# Designing an antibody Fv against Ribonuclease PH

Target, Ribonuclease PH from Cryobacterium: MNKRAVLKKIRDAAKARGLDYREVELTNHTGIVVGETRSTIGRHSEVAEGTARAFYKQFEKELGKGWWR

Starting Fv, numbered sequentially along each chain: VH: QVQLVQSGAEVKKPGSSVKVSCKASGGSISSYSISWVRQAPGQGLEWMGWILPIFGKTNYAQKFQGRVIITADESSNTAYMELNSLKSEDTAVYYCAKGPDLFDSGYYVPHDDYLDIWGQGTMVTVSS VL: DIVLTQTPLSLPVSLGDQASISCRSSQSLSSSYAKKHFHWYLQKPGQSPKLLIYKGSNRYSGVPDRFSGSGSGTDFTLKISRVEAEDLGVYFCSQEDEGGTITFGAGTKLELK

This is the structural model for those sequences.
């Protein structure tokens, strides 16, 4: 999957819920903050589907169970 | 304005450890990175590593990998640097310094590594 | 790791002189990365270092316009158009490599003749 598409999906879902979204560029990762949830993803443009799903799940507290489906 | 206030001078024996604190005021430590930089007497600056407390990420200089532990406690707004297995050549002033504020930008924050506010320094002397 | 070579290591001046300090990086990083991660600091006697120039050429808040930074690739220069007494001290360059390791130059001591 494309990393930009993964991140856009999170950003759009955060916007829809009135939540602040931050995208922080690190040396080898991109850091994402939504509300009180904070996580990182690798900098490569391609993301395995399992990695993307695991990443989406980390934001369930803020975005709802199964929100990415 | 952010200020970084460090713990006081320490005298240590070879083989021991030291833990220096760096307390931030005027803003949350989760809003920026904290680097540790040391300076031996009469010498230049040597970067040891950084922590980005908001993500719990650390990066250590190769020279210190395995001997340095950098941590942060958001509840006390304090970063720490622990250096183990001290030797006489570890005698130095240890500085903490912060990177730019992560939340002064829009939703995208570029990677910036410059160190804009520095603590006063902590002298650590290692002698037998 | 990057090695940053500063020249000169000592720069004796009279007040009012122009001063120029060079810093050369041992690694040829991408041109956009190299400058974005290159900075200058001043350490006055008995004080902590202070940021002067960030991202190669941007003066930090409160830094007088007599300080200017320039360069690209592996070669960077700090210039002081008219040295004042408050400018005396040790100047350090720094650069972060693409692996996230920060390196400082050995320093250039700006001192009175």

All structures and effects described here are predicted; none comes from measurement.

## CDR-H3 and CDR-H2 along the target's strands

In CDR-H3, heavy F103 rests on target R22, P110 grazes target E25, and H111 contacts E25 and hydrogen-bonds to target T27. Does the F103Y/P110Y/H111F candidate show enhanced predicted affinity over the starting design?

Prediction: No, greatly diminished. No reliable pose emerges, so contacts cannot explain the loss. The starting design remains the template, the best so far.

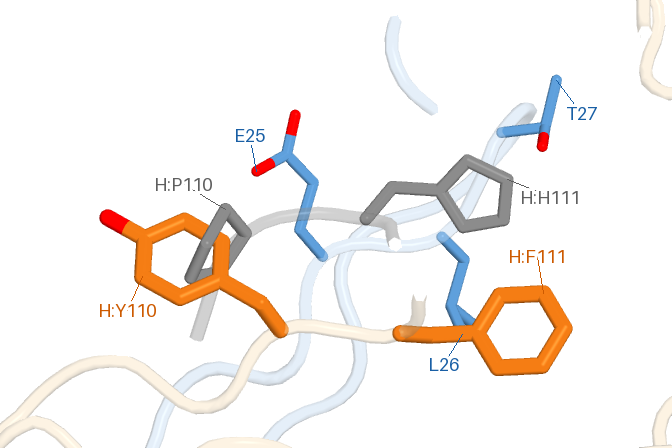
Heavy H111F and P110Y near target E25, L26 and T27, with old side chains gray, new ones orange and target residues blue. Throughout, dashed lines are the polar contacts of just the one model drawn; the text counts only contacts that most of the models share.

Heavy I54 lies against target V33 and R38, Y107 meets target R11, Y21 and E23, and P110 skims E25. Is heavy I54L/Y107W/P110T an upgrade?

Prediction: Yes, an upgrade, and all three mutations enter the template. L54 keeps the old contacts and T110 settles against E25. W107 loses a hydrogen bond to R11 but adds packing on E23, while heavy H111 trades its T27 hydrogen bond for backbone pairing with E25. Broader packing may help, though no mutation is isolated.

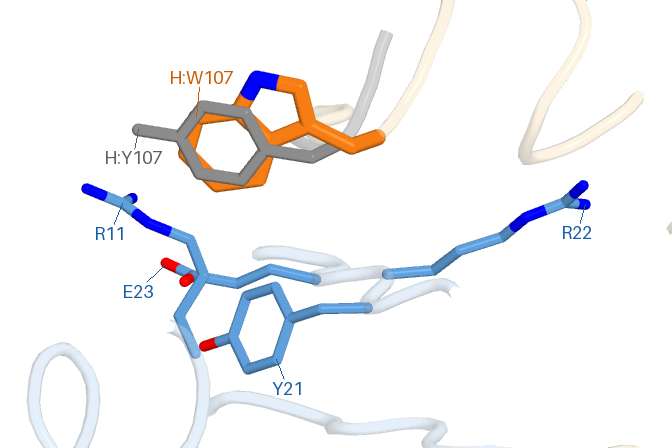
Heavy Y107W beside target R11, Y21, R22 and E23.

Heavy L54 covers target V33 and R38, F103 target R22 and V24, and Y108 target E23 and E25. In your opinion, does heavy L54V/F103Y/Y108F push predicted affinity up or down?

Prediction: Down, sharply, with no dependable pose. Both candidates carrying F103Y fare badly, which makes the added hydroxyl a suspect without proving it responsible.

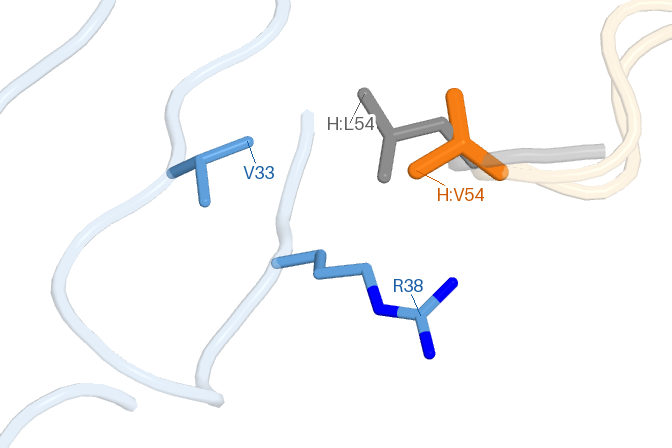
Heavy L54V beside target V33 and R38.

Heavy Y108 lies over target E23 and E25. Explain whether Y108K gains or loses modelled affinity compared with the template.

Prediction: It gains affinity, and K108 is kept. The lysine contacts E23 and approaches the like-charged target R4. A positive charge near two glutamates plausibly outweighs that repulsion, although this model shows no salt bridge.

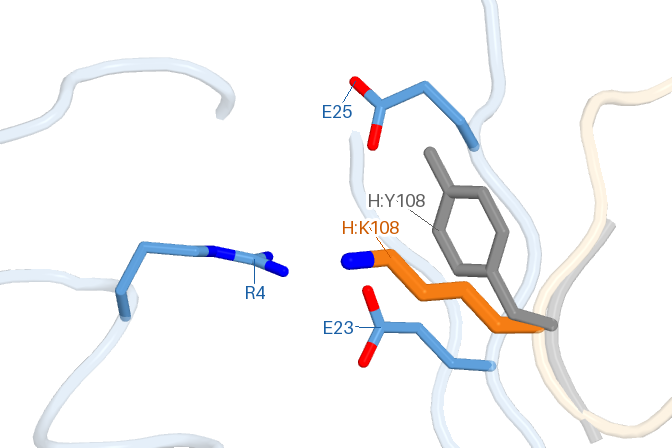
Heavy Y108K among target R4, E23 and E25.

Heavy L54 touches target V33 and R38, and its backbone hydrogen-bonds to R38. Is L54V alone predicted to give the better binder?

Prediction: No, predicted worse. Valine loses both V33 and the hydrogen bond, and a new salt bridge from heavy K108 to target E23 does not compensate. The shorter side chain probably cannot span this patch.

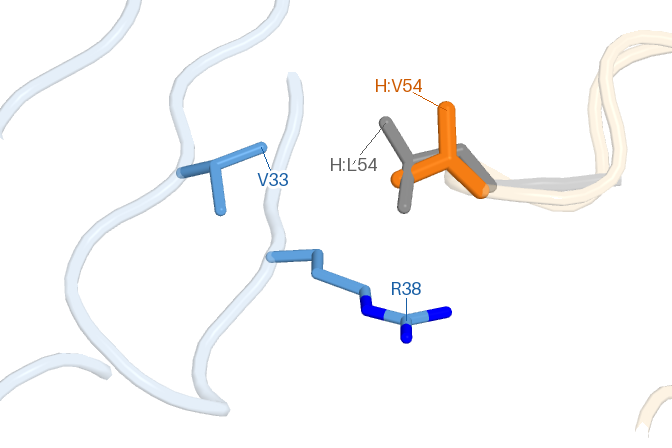
Heavy L54V next to target V33 and R38.

## The rim and the aromatic contacts

Light G99, in CDR-L3, only brushes target T27. Does G99N show enhanced predicted affinity over the template?

Prediction: No, comparable, so the template stands. Asparagine stays just as peripheral and apparently finds no partner for its amide.

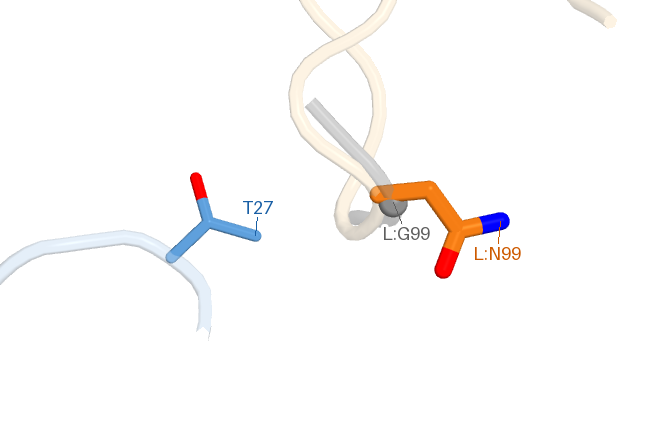
Light G99N near target T27.

Heavy S30 (CDR-H1) and P53 (CDR-H2) graze target R38, while W107 leans on target R11 and Y21. Is heavy S30N/P53V/W107Q an upgrade?

Prediction: No, a downgrade. N30 and V53 remain marginal. Q107 hydrogen-bonds to target D20 and contacts R22, but abandons R11 and Y21. Losing the aromatic surface is a likely cause, though the other mutations may contribute.

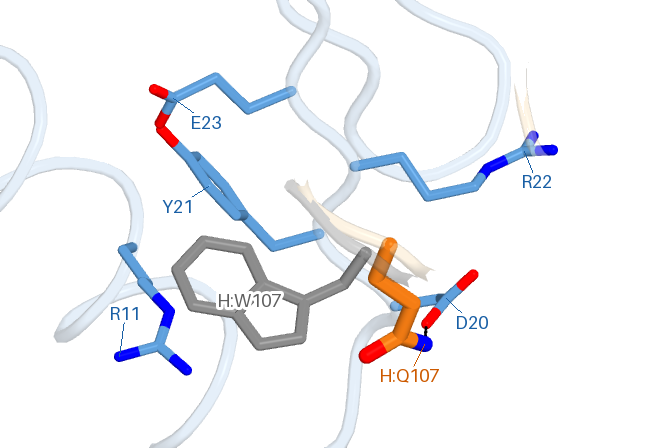
Heavy W107Q among target R11, D20, Y21, R22 and E23.

Heavy S30 borders target R38, F55 fills a patch including target V24, G31, V33 and T40, and V109 pairs with the backbone of target E23 and E25. Would you expect heavy S30E/F55W/V109I to push affinity up or down?

Prediction: Down, by a wide margin. E30 forms a salt bridge with R38, W55 adds hydrogen bonds to the backbone of target I32 and S39, and I109 keeps valine's contacts. Heavy L54 loses its hydrogen bond to R38. Crowding is possible, but the contacts do not explain so large a loss.

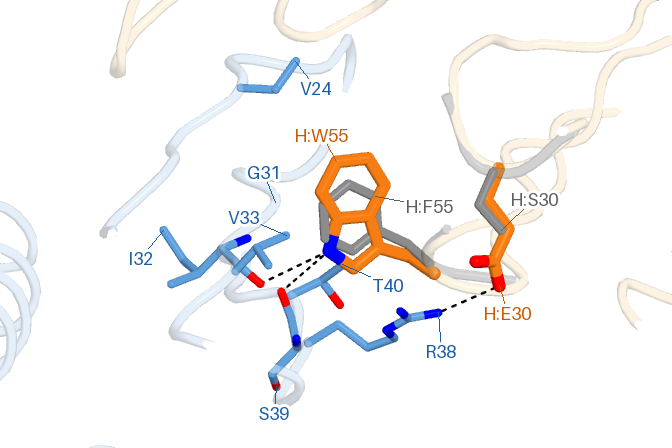
Heavy F55W and S30E with target V24, G31, I32, V33, R38, S39 and T40.

Heavy L52 contacts target L26, F55 occupies the patch around target V33, and F103 covers target R22 and V24. Explain whether heavy L52Q/F55N/F103V gains or loses modelled affinity.

Prediction: It loses a great deal, and its pose is uncertain. Removing two rings and a leucine together probably strips away too much hydrophobic surface.

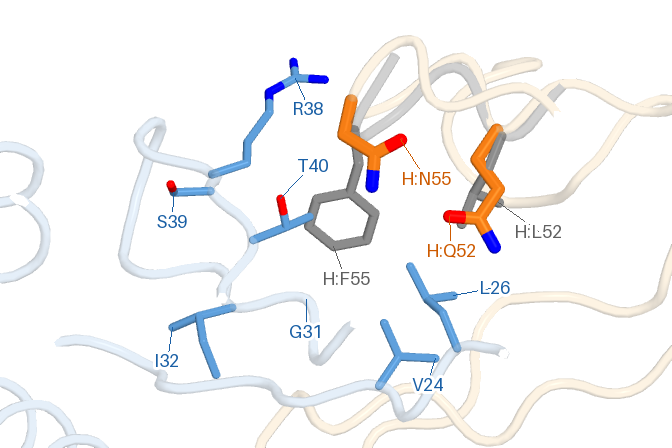
Heavy F55N and L52Q, overlaid on the template's pose, near target V24, L26, G31, R38 and T40.

Heavy K57 meets target H29 and T40, heavy F103 meets target R22 and V24, and light E98 skims target T27. Is heavy K57S/F103N with light E98I predicted to be the better binder?

Prediction: No, predicted far worse, without a trustworthy pose. Smaller polar residues at heavy 57 and 103 may leave both patches uncovered, but their effects cannot be separated.

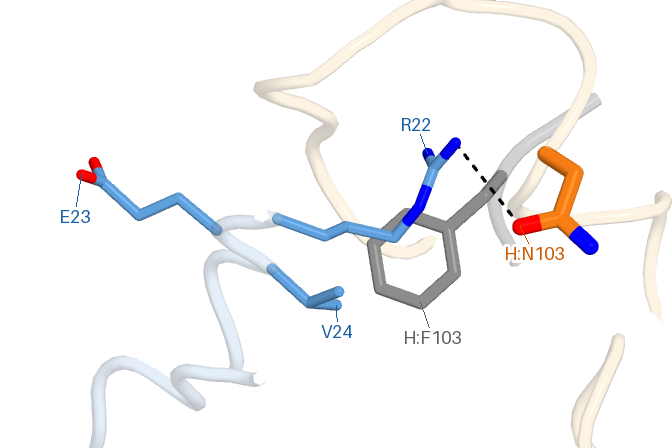
Heavy F103N beside target R22, E23 and V24.

## Around the target's L26 to H29 loop

Heavy L102 grazes target V24, heavy H111 pairs with the backbone of target E25 and rests on L26, and light E96 has no stable contact. Does heavy L102I/H111F with light E96M show enhanced predicted affinity?

Prediction: Yes, enhanced, and all three are carried forward. I102 now packs against V24, F111 preserves histidine's contacts, M96 reaches target T27, and heavy F103 extends to target V33. Fuller nonpolar packing is the likely shared benefit. H111F, also present in the first candidate, is evidently tolerated in this setting.

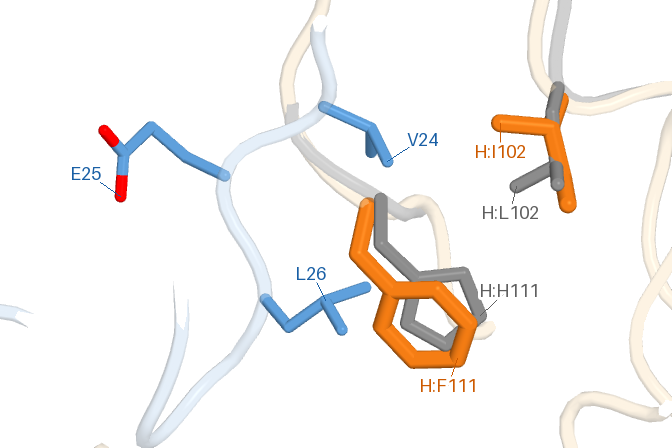
Heavy H111F and L102I along target V24, E25 and L26.

Heavy S30 sits at the edge of target R38, L54 lies on target V33 and R38, and F111 on target L26. Is heavy S30E/L54N/F111R an upgrade?

Prediction: No, a severe downgrade, with no settled pose. Polar and charged groups at two hydrophobic contacts offer a plausible reason.

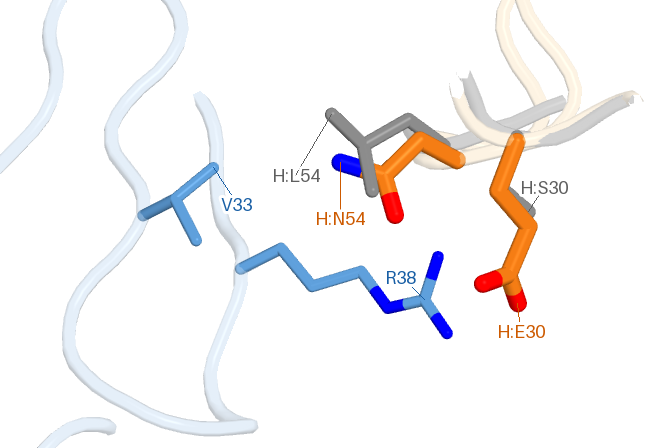
Heavy L54N and S30E, overlaid on the template's pose, near target V33 and R38.

Heavy S30 brushes target R38, N59 makes no lasting contact, and V109 runs along target E23 to E25. What is your view: does heavy S30R/N59E/V109I move predicted affinity up or down?

Prediction: Down. R30 forms a salt bridge with target E36 but sits near the like-charged R38, E59 only skims target N28, and I109 adds no contacts. Heavy L52 and F103 also lose some packing, which may contribute alongside the repulsion.

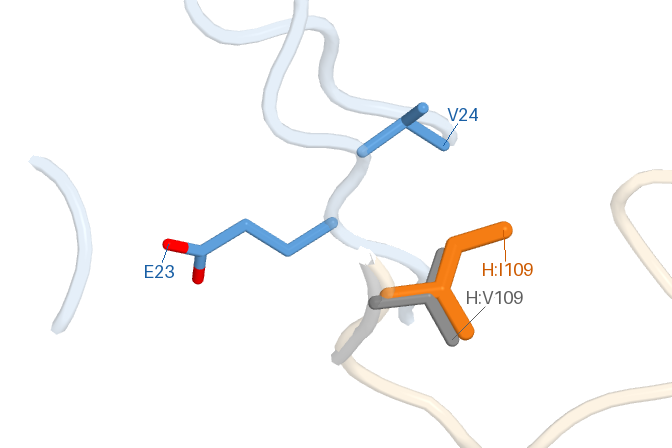
Heavy V109I beside target E23 and V24.

Heavy F55 covers the patch around target V33, heavy K57 touches target H29 and T40, and light E98 grazes target T27. Explain whether heavy F55S/K57I with light E98F gains or loses modelled affinity.

Prediction: It loses heavily and has no convincing pose. Serine presumably leaves the phenylalanine's site largely empty, though the other mutations may matter too.

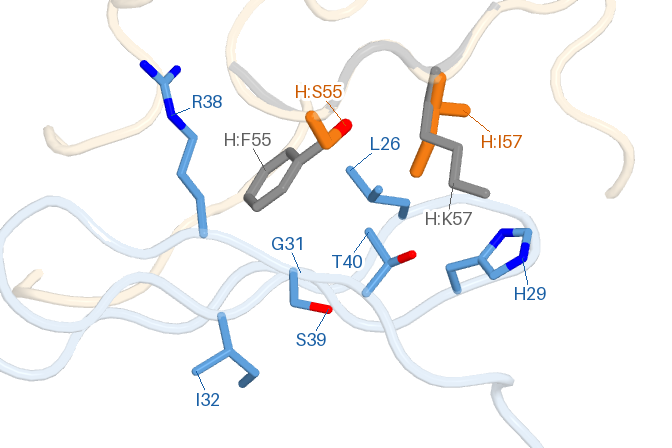
Heavy F55S and K57I, overlaid on the template's pose, near target L26, H29, G31, R38 and T40.

Heavy L52 rests on target L26, heavy K57 on target H29 and T40, and light G99 skims target T27 and N28. Is heavy L52V/K57R with light G99E predicted to be the better binder?

Prediction: Yes, predicted better, and it becomes the template. V52 retreats from L26, but R57 reaches it and hydrogen-bonds to H29 and T40. E99 makes backbone hydrogen bonds with T27 and N28 and a salt bridge with target R43, which asparagine could not supply. This polar network probably explains the gain, without crediting any single mutation.

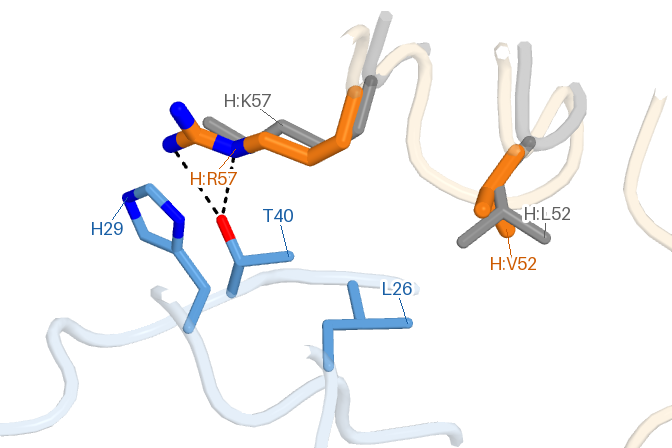
Heavy K57R and L52V beside target L26, H29 and T40.

## The whole interface

The best design is this last template: VH: QVQLVQSGAEVKKPGSSVKVSCKASGGSISSYSISWVRQAPGQGLEWMGWIVPLFGRTNYAQKFQGRVIITADESSNTAYMELNSLKSEDTAVYYCAKGPDIFDSGWKVTFDDYLDIWGQGTMVTVSS VL: DIVLTQTPLSLPVSLGDQASISCRSSQSLSSSYAKKHFHWYLQKPGQSPKLLIYKGSNRYSGVPDRFSGSGSGTDFTLKISRVEAEDLGVYFCSQMDEEGTITFGAGTKLELK

It carries heavy L52V, I54L, K57R, L102I, Y107W, Y108K, P110T and H111F, plus light E96M and G99E. It is predicted to bind far better than the start, with a confidently modelled interface.

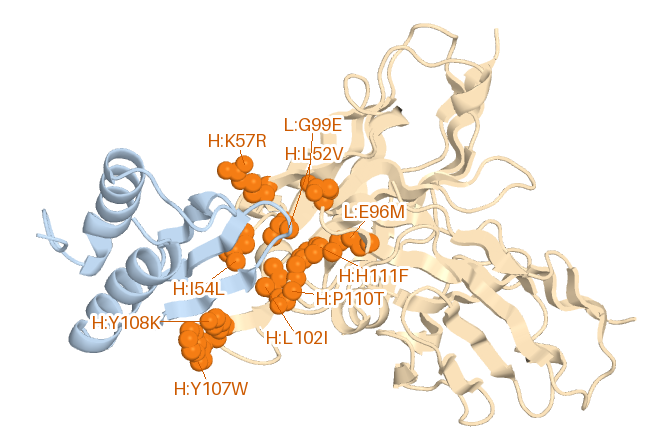
The final complex, with the target pale blue, the binder pale orange and the mutated side chains as orange spheres.

The predictions favor hydrophobic cover over target V24, L26 and V33: leucine at heavy 54, isoleucine at 102, and phenylalanine at 55, 103 and 111. Heavy W107, V109 and F111 pair with the backbone of target E23 and E25, while the tryptophan ring covers target R11 and Y21. Around this core, they favor lysine at heavy 108 near target E23, arginine at heavy 57 for target H29 and T40, methionine at light 96 against target T27, and glutamates at heavy 74 and light 99 facing target R38 and R43.

They disfavor shortening heavy 54 to valine. Every candidate that changes heavy S30, F55, F103 or V109 also falls behind, although always with other mutations present. Extra hydrogen bonds or salt bridges alone do not ensure a predicted gain.